The target is a bacterial MmcQ-like protein.

Target sequence: MLQQEIEDYLDLFPEAESGYPFGPEARVYKVLGKMFALLAIHRGELSMTVKGTPADNELLVSQFKGIIPGYHMNKQHWVTVSLESDVNDGMIRDLAAQSYKLVVSTLPKAQQKRLQLLGA

Starting minibinder sequence: SEKAKKKVMKKVMKILEKVKGKVLSEKDMEELAEKIAEALSALGVSVKKAKKVVLDKIREIKAAGSNIAVYMGVYIEGLLDTNEYEDMLPNSQ

Modelled complex:
């Protein structure tokens, strides 16, 4: 998957904002102040770090060469997905969407309701 | 509280800005870990336990050749966003 394609997709999530809060090496995507995706280069490959359940993450890491435990993150709740390996574009999009939904579910109920009205 | 986490994260970002672009000695990494652990103590964590966890992560990031300021910032924010700092509480196993 190309860099512009994943950036365009991540930008479509309701209230998604991005920036480089800690420096140019990592582009951080947030919803209402909560991080749901990170884009960075890992071992020369564009990679996306996303949140998931520990059970899902364990299975993903075991099934895909291009998925590792979250690089420099909490290994149980984050995975790092190479966009240049054995994970197809549809699955990359699904993992981003699942991370967004999971992060939204941790927000106060009023904020979750507002995001639903905006199309989340 | 979410207000306390935002305040802690602002302190952590200020601490990390001071080391941005610098090569850190072992002593520098220990001092960085102490400052971050002290900032985290506002959430009820043990400074001693927090320093150990943070220092281990700083060493991991440096050993990998990664930017310490960038990845420590992402790491700490990720912990705060998910409340994954229970291992740093005084009563943790």
């Amino acid at each position: 998957m190309l860099q512009q394609e994943i950036e365009d997709y991540l930008d479509l999530f309701p209230e998604a904002e991005s920036g480089y809060p800690f420096g140019p090496e990592a582009r951080v995507y947030k919803v209402l102040g909560k991080m749901f995706a990170l884009l960075a280069i890992h071992r020369g490959e564009l990679s996306m770090t996303v949140k998931g359940t520990p059970a899902d993450n364990e299975l993903l890491v075991s099934q895909f060469k291009g998925i590792i435990p979250g690089y420099h993150m909490n290994k149980q709740h984050w995975v790092t997905v190479s966009l240049e390996s054995d994970v197809n574009d549809g699955m990359i999009r699904d993992l981003a969407a699942q991370s967004y939904k999971l992060v939204v579910s941790t927000l106060p109920k009023a904020q979750q309701k507002r995001l639903q009205l905006l199309g989340a | 509280s979410e207000k306390a986490k935002k305040k802690v994260m602002k302190k952590v970002m200020k601490i990390l800005e001071k080391v941005k672009g610098k090569v850190l000695s072992e002593k520098d990494m220990e001092e960085l870990a102490e400052k971050i652990a002290e900032a985290l103590s506002a959430l009820g964590v043990s400074v001693k336990k927090a320093k150990k966890v943070v220092l281990d992560k700083i060493r991991e990031i440096k050993a990998a050749g990664s930017n310490i300021a960038v990845y420590m910032g992402v790491y700490i924010e990720g912990l705060l966003d998910t409340n994954e700092y229970e291992d740093m509480l005084p009563n943790s196993q």

Every effect on binding described here comes from a computed interface score on a modelled structure, not from an experiment.

## Variant 1: V74→F

With the starting design as the reference, V74→F in binder helix 4 is predicted to be damaging. Valine sits among the target's hydrophobic F22, M35, L38 and M73. Phenylalanine reaches target W78 but leaves F22, and binder E77 loses its salt bridge to target K30. The ring may be too large to fit without disturbing its neighbours.

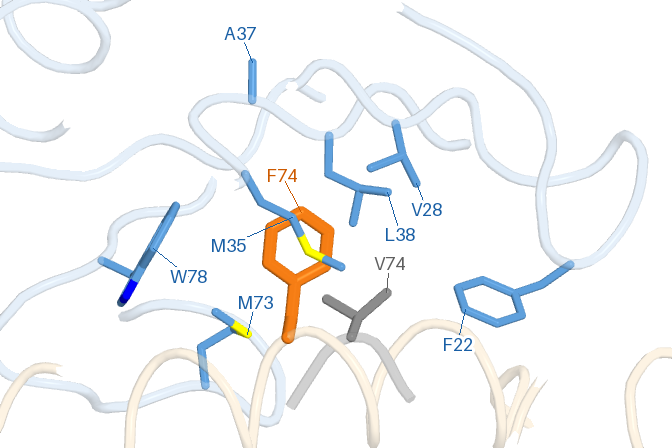
Binder V74→F, with the old side chain gray, the new one orange and target residues, including F22, M35, L38, M73 and W78, blue. These views use one predicted model apiece and draw its polar contacts as dashes; the discussion ignores those that don't recur across predictions.

## Variant 2: V74→R

Predicted affinity is far lower with V74→R. The binder cannot be placed reliably, so there are no new contacts to compare. A likely cause is the cost of burying a long, charged side chain in the nonpolar patch that valine occupies.

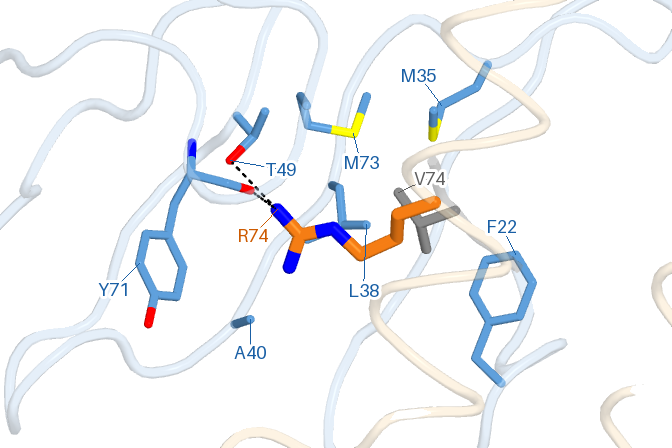
Binder V74→R with target F22, M35, L38 and M73.

## Variant 3: V70→A

V70→A, a turn earlier in helix 4, is inferior by the score. Valine lies against target F22, G23 and E25, whereas alanine reaches only F22. Removing two methyl groups probably leaves this target loop less well covered.

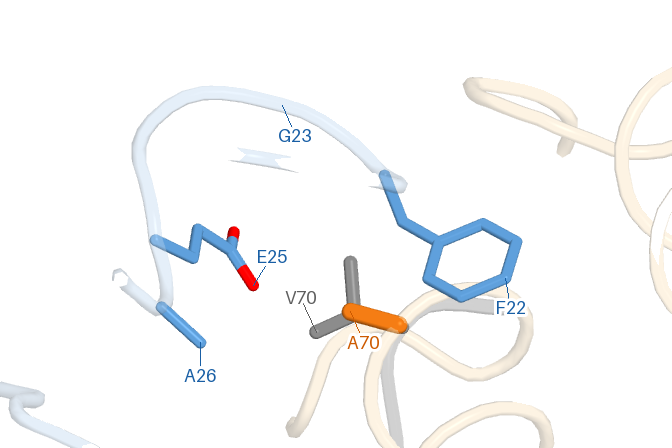
Binder V70→A beside target F22, G23, E25 and A26.

## Variant 4: E77→I

The helix 4 mutation E77→I is predicted to be tolerated, and the reference stays as it is. The salt bridge to target K30 gives way to nonpolar contact with target F22 and M35, while binder V74 loses touch with M35. The new packing may roughly repay the lost interactions.

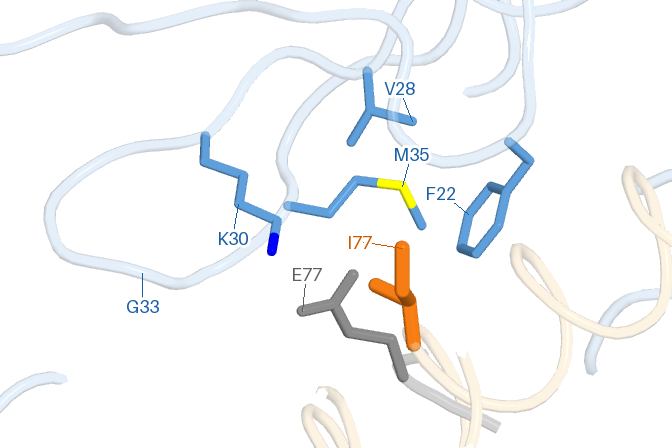
Binder E77→I near target F22, K30 and M35.

## Variant 5: I61→H

In helix 3, I61→H lowers predicted affinity. Isoleucine rests against target H72; histidine keeps that contact and adds packing and a hydrogen bond with target Y71. However, binder E60 and S66 both lose their hydrogen bonds to target H72, which may matter more than the gains around Y71.

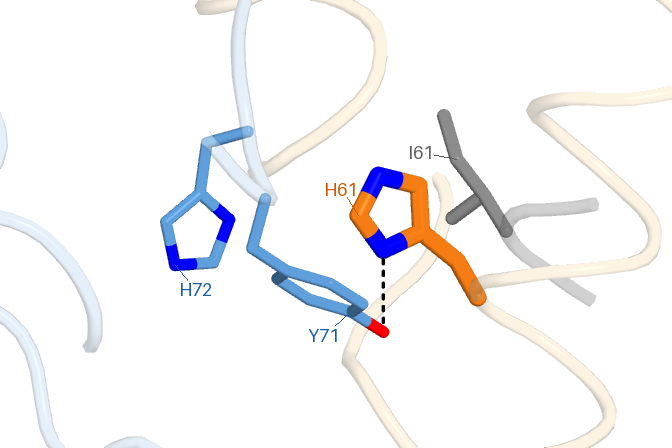
Binder I61→H with target Y71 and H72.

## Variant 6: V70→P

V70→P is predicted to be severely damaging. The modelled complex is too uncertain to show what becomes of valine's contacts with target F22, G23 and E25. Proline lacks an amide hydrogen and restricts the backbone, so it may distort this part of helix 4.

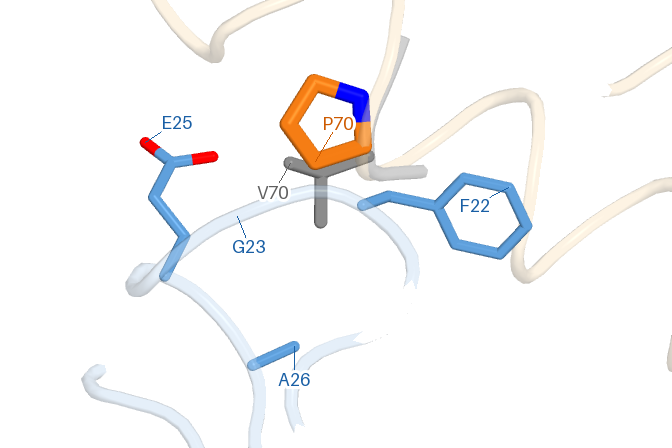
Binder V70→P alongside target F22, G23, E25 and A26.

## Variant 7: N67→H

By the score, N67→H in the loop before helix 4 is inferior. Both asparagine and histidine touch target E25 and hydrogen-bond to it, so the direct contacts do not explain the drop. The cost may be indirect, as binder V70 loses contact with target E25 and binder Y75 with target M73.

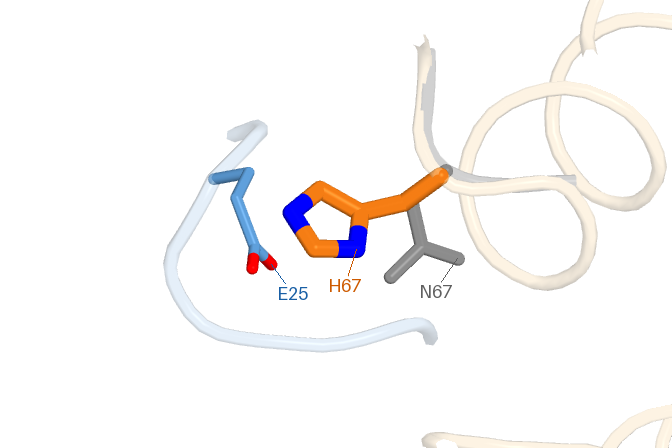
Binder N67→H next to target E25.

## Variant 8: V70→F

V70→F gives lower predicted affinity than the reference. The ring keeps target F22 but trades G23 and E25 for A26, V28 and L38, and binder V74 loses its own contact with L38. Reaching further across the target seems a poor substitute for valine's compact fit against the loop.

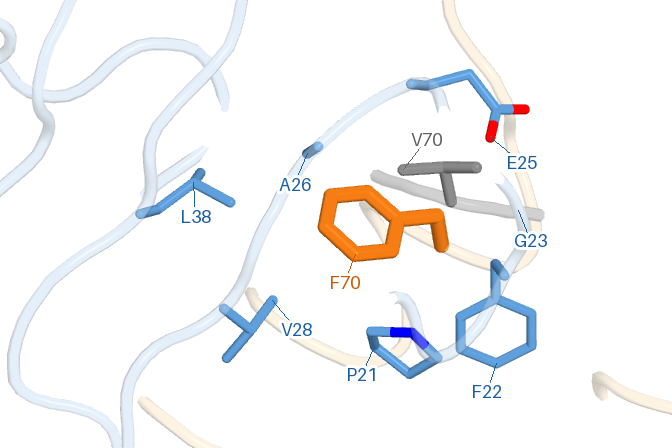
Binder V70→F among target F22, G23, E25, A26, V28 and L38.

## Variant 9: E77→Q

E77→Q is predicted to be strongly advantageous, and this variant becomes the reference. Glutamate forms a salt bridge with target K30; glutamine hydrogen-bonds to that lysine and packs against both it and target F22. Elsewhere, binder E60 gains a salt bridge to target K75, and binder D81 and T82 gain hydrogen bonds to target K34 and K51, respectively.

A neutral amide is probably easier to bury beside an aromatic ring than a carboxylate. Unlike isoleucine, it also leaves the lysine with a polar partner.

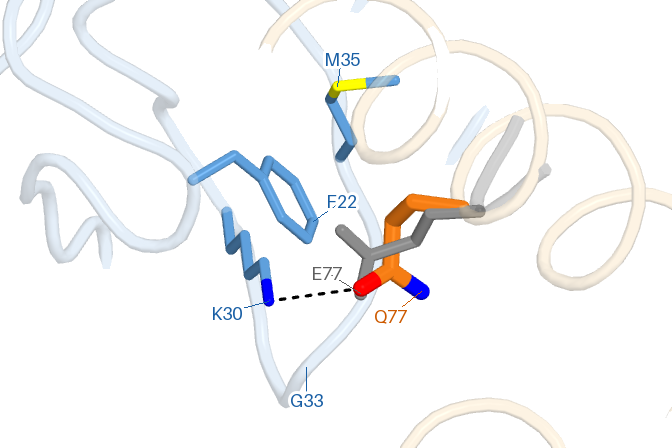
Binder E77→Q with target F22, K30, G33 and M35.

## Variant 10: M13→A

Against the reference that now carries Q77, M13→A in helix 1 leaves predicted affinity about the same and is not kept. Methionine leans on target F22, which alanine hardly reaches. Binder M9, V70 and V74 still meet that ring, which may make this contact dispensable.

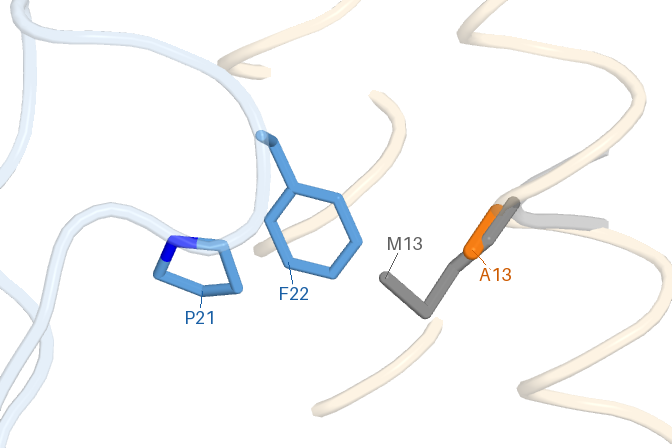
Binder M13→A near target P21 and F22.

## Variant 11: K57→M

K57→M in helix 3 is superior by the score and joins Q77 in the reference. Lysine touches target H72 but brings its positive charge close to target K75. Methionine keeps the H72 contact and adds target M73, while binder E60 gains a hydrogen bond to the H72 backbone. Relief of repulsion and added nonpolar packing plausibly both contribute.

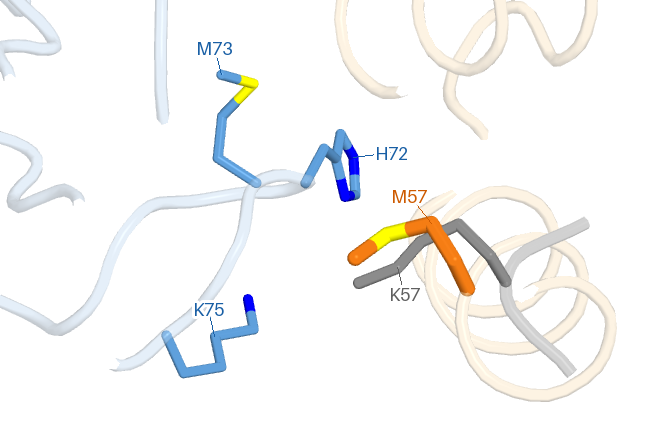
Binder K57→M beside target H72, M73 and K75.

## Variant 12: G73→Y

On the reference with M57 and Q77, G73→Y in helix 4 is predicted to be tolerated, but is not carried forward. Glycine only grazes target F22, whereas tyrosine lies against P21 and F22 and hydrogen-bonds to target K30. Binder L16, E17 and A69 gain contact with F22 as M9 and M13 lose it, suggesting that packing is redistributed with little net benefit.

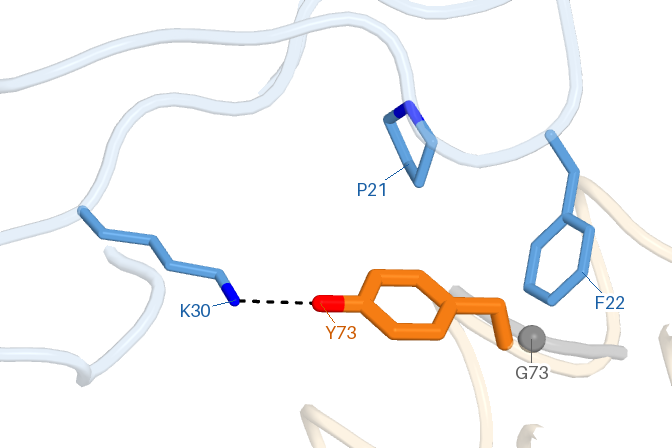
Binder G73→Y with target P21, F22 and K30.

## Variant 13: S66→L

Predicted affinity is much lower for the loop mutation S66→L. Serine sits against target H72 and hydrogen-bonds to it. Leucine cannot form that side-chain bond and meets target Y71 instead, while binder M57 and V74 both lose target M73. The site appears to need a small polar residue to seat this target loop.

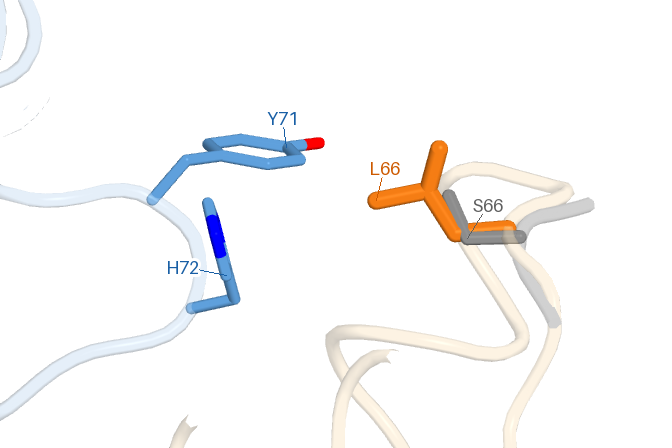
Binder S66→L next to target Y71 and H72.

## Variant 14: V70→T

V70→T is about level with the reference by the score, so valine stays. Threonine retains contact with target F22 and E25, loses G23, and hydrogen-bonds to E25 and the F22 backbone. Taken with alanine, proline and phenylalanine, this suggests that a small, β-branched shape matters more here than a purely nonpolar surface.

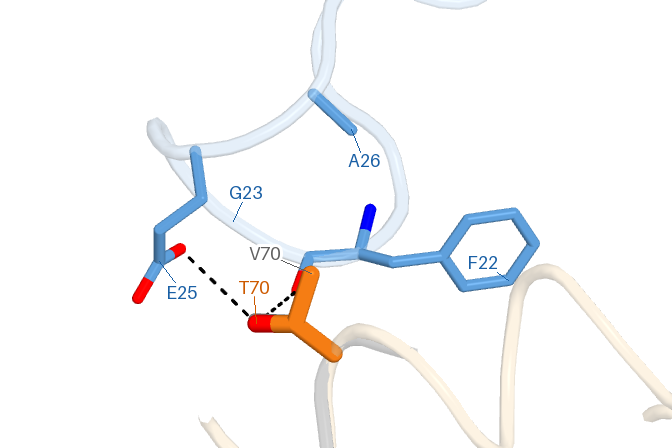
Binder V70→T with target F22, G23, E25 and A26.

## Variant 15: I61→H

I61→H, this time in the presence of M57 and Q77, is predicted to be highly damaging. Histidine contacts target Y71 in place of H72. Binder M57 loses target H72 and M73, and binder E60 loses its bond to the H72 backbone. In both backgrounds, histidine seems to favor target Y71 at the expense of the network around H72.

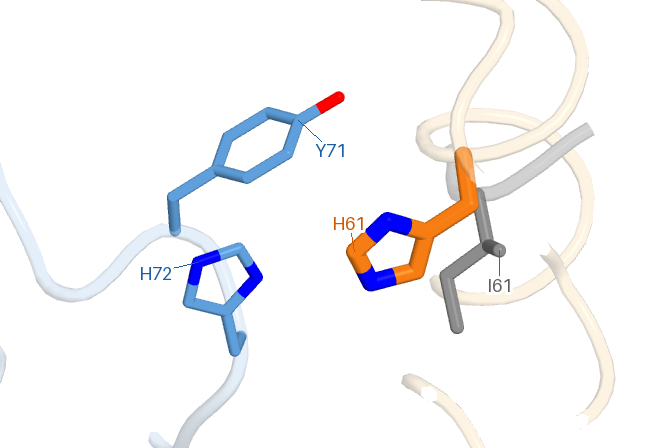
Binder I61→H beside target Y71 and H72.

## Variant 16: E2→Q

Predicted affinity is essentially unchanged by E2→Q in helix 1, and the reference keeps glutamate. The salt bridge to target K34 disappears, leaving only marginal contact. This ion pair probably contributes little, as is common where water competes for the charges.

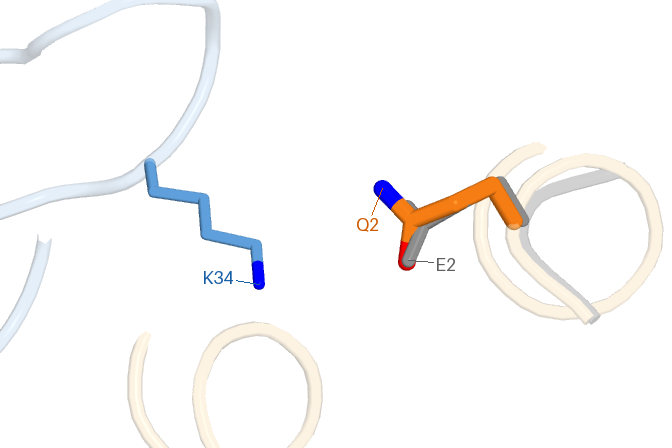
Binder E2→Q near target K34.

## Variant 17: E84→D

In helix 5, E84→D is predicted to be tolerated and does not replace the reference. Aspartate preserves the salt bridge to target K51, the hydrogen bond to W78 and the contact with H77. It gives up packing against W78 but meets target N74, adding a backbone hydrogen bond. Either length of acidic side chain appears to serve.

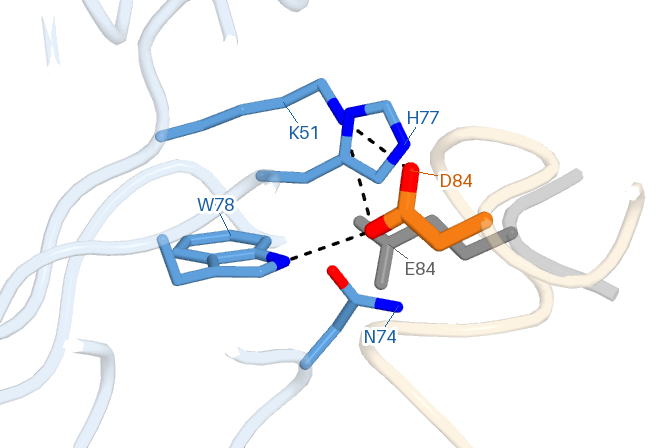
Binder E84→D among target K51, N74, H77 and W78.

## Variant 18: S66→Y

S66→Y is far inferior by the score. Where serine bonds to target H72, tyrosine extends to target H42 and Y71, hydrogen-bonding to H42 and the R43 backbone. Binder E60 loses both its packing and its hydrogen bonds with H72. As with leucine, added bulk seems to disrupt interactions worth more than the new ones.

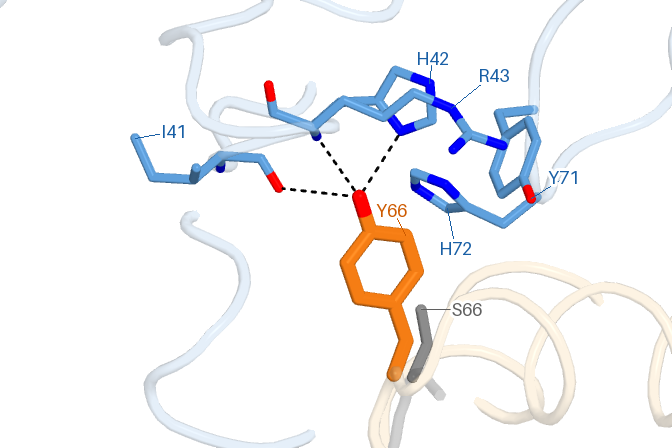
Binder S66→Y with target H42, R43, Y71 and H72.

## Variant 19: E60→R

The charge reversal E60→R in helix 3 is predicted to be damaging. Glutamate lies against target H72, hydrogen-bonds to its side chain and backbone, and pairs with target K75. Arginine keeps none of these interactions and puts a positive charge near K75, while binder M57 loses target M73. Lost bonds and repulsion probably act together.

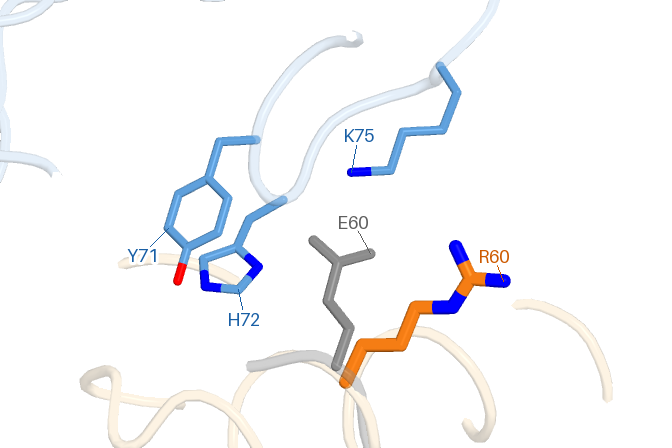
Binder E60→R near target Y71, H72 and K75.

## Final design

The best design of the series carries E77→Q and K57→M. Its predicted affinity is much higher than that of the starting design, and its interface is modelled with confidence.

Final sequence: SEKAKKKVMKKVMKILEKVKGKVLSEKDMEELAEKIAEALSALGVSVKKAKKVVLDMIREIKAAGSNIAVYMGVYIQGLLDTNEYEDMLPNSQ

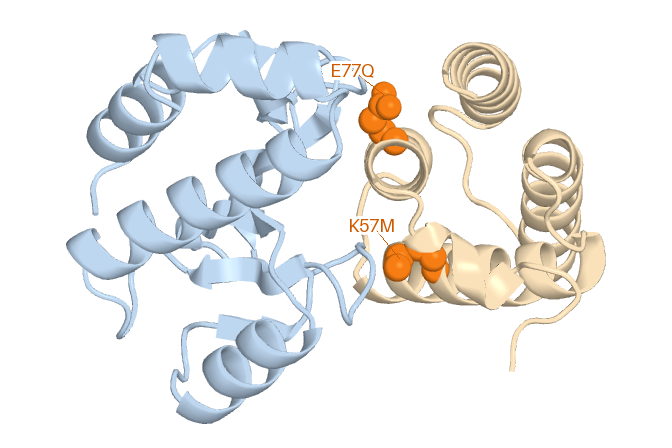
The whole final complex, with the target pale blue, the binder pale orange and binder M57 and Q77 as orange spheres.

## What the predictions favor

Along binder helix 4, the predictions favor compact side chains against the target surface around F22, M35 and M73. Binder position 74 prefers valine to phenylalanine and, by a wide margin, to arginine. Position 70 suits valine or threonine, with alanine, phenylalanine and especially proline disfavored. At position 77, glutamine is the best residue tried, probably because it both packs against target F22 and hydrogen-bonds to K30.

The other sensitive region is the target loop bearing H72, M73 and K75. Here the favored binder has uncharged methionine at 57, acidic glutamate at 60, aliphatic isoleucine at 61 and small, polar serine at 66. Positive charge near target K75, histidine at binder 61 and bulk at binder 66 are best avoided, even when they bring new contacts. Nearby, binder position 67 does better with asparagine than histidine opposite target E25.

Binder positions 2, 13, 73 and 84 each accept the one substitution tried with little change in predicted affinity. They appear to offer room for variation, provided the fit around target F22 and H72 is preserved.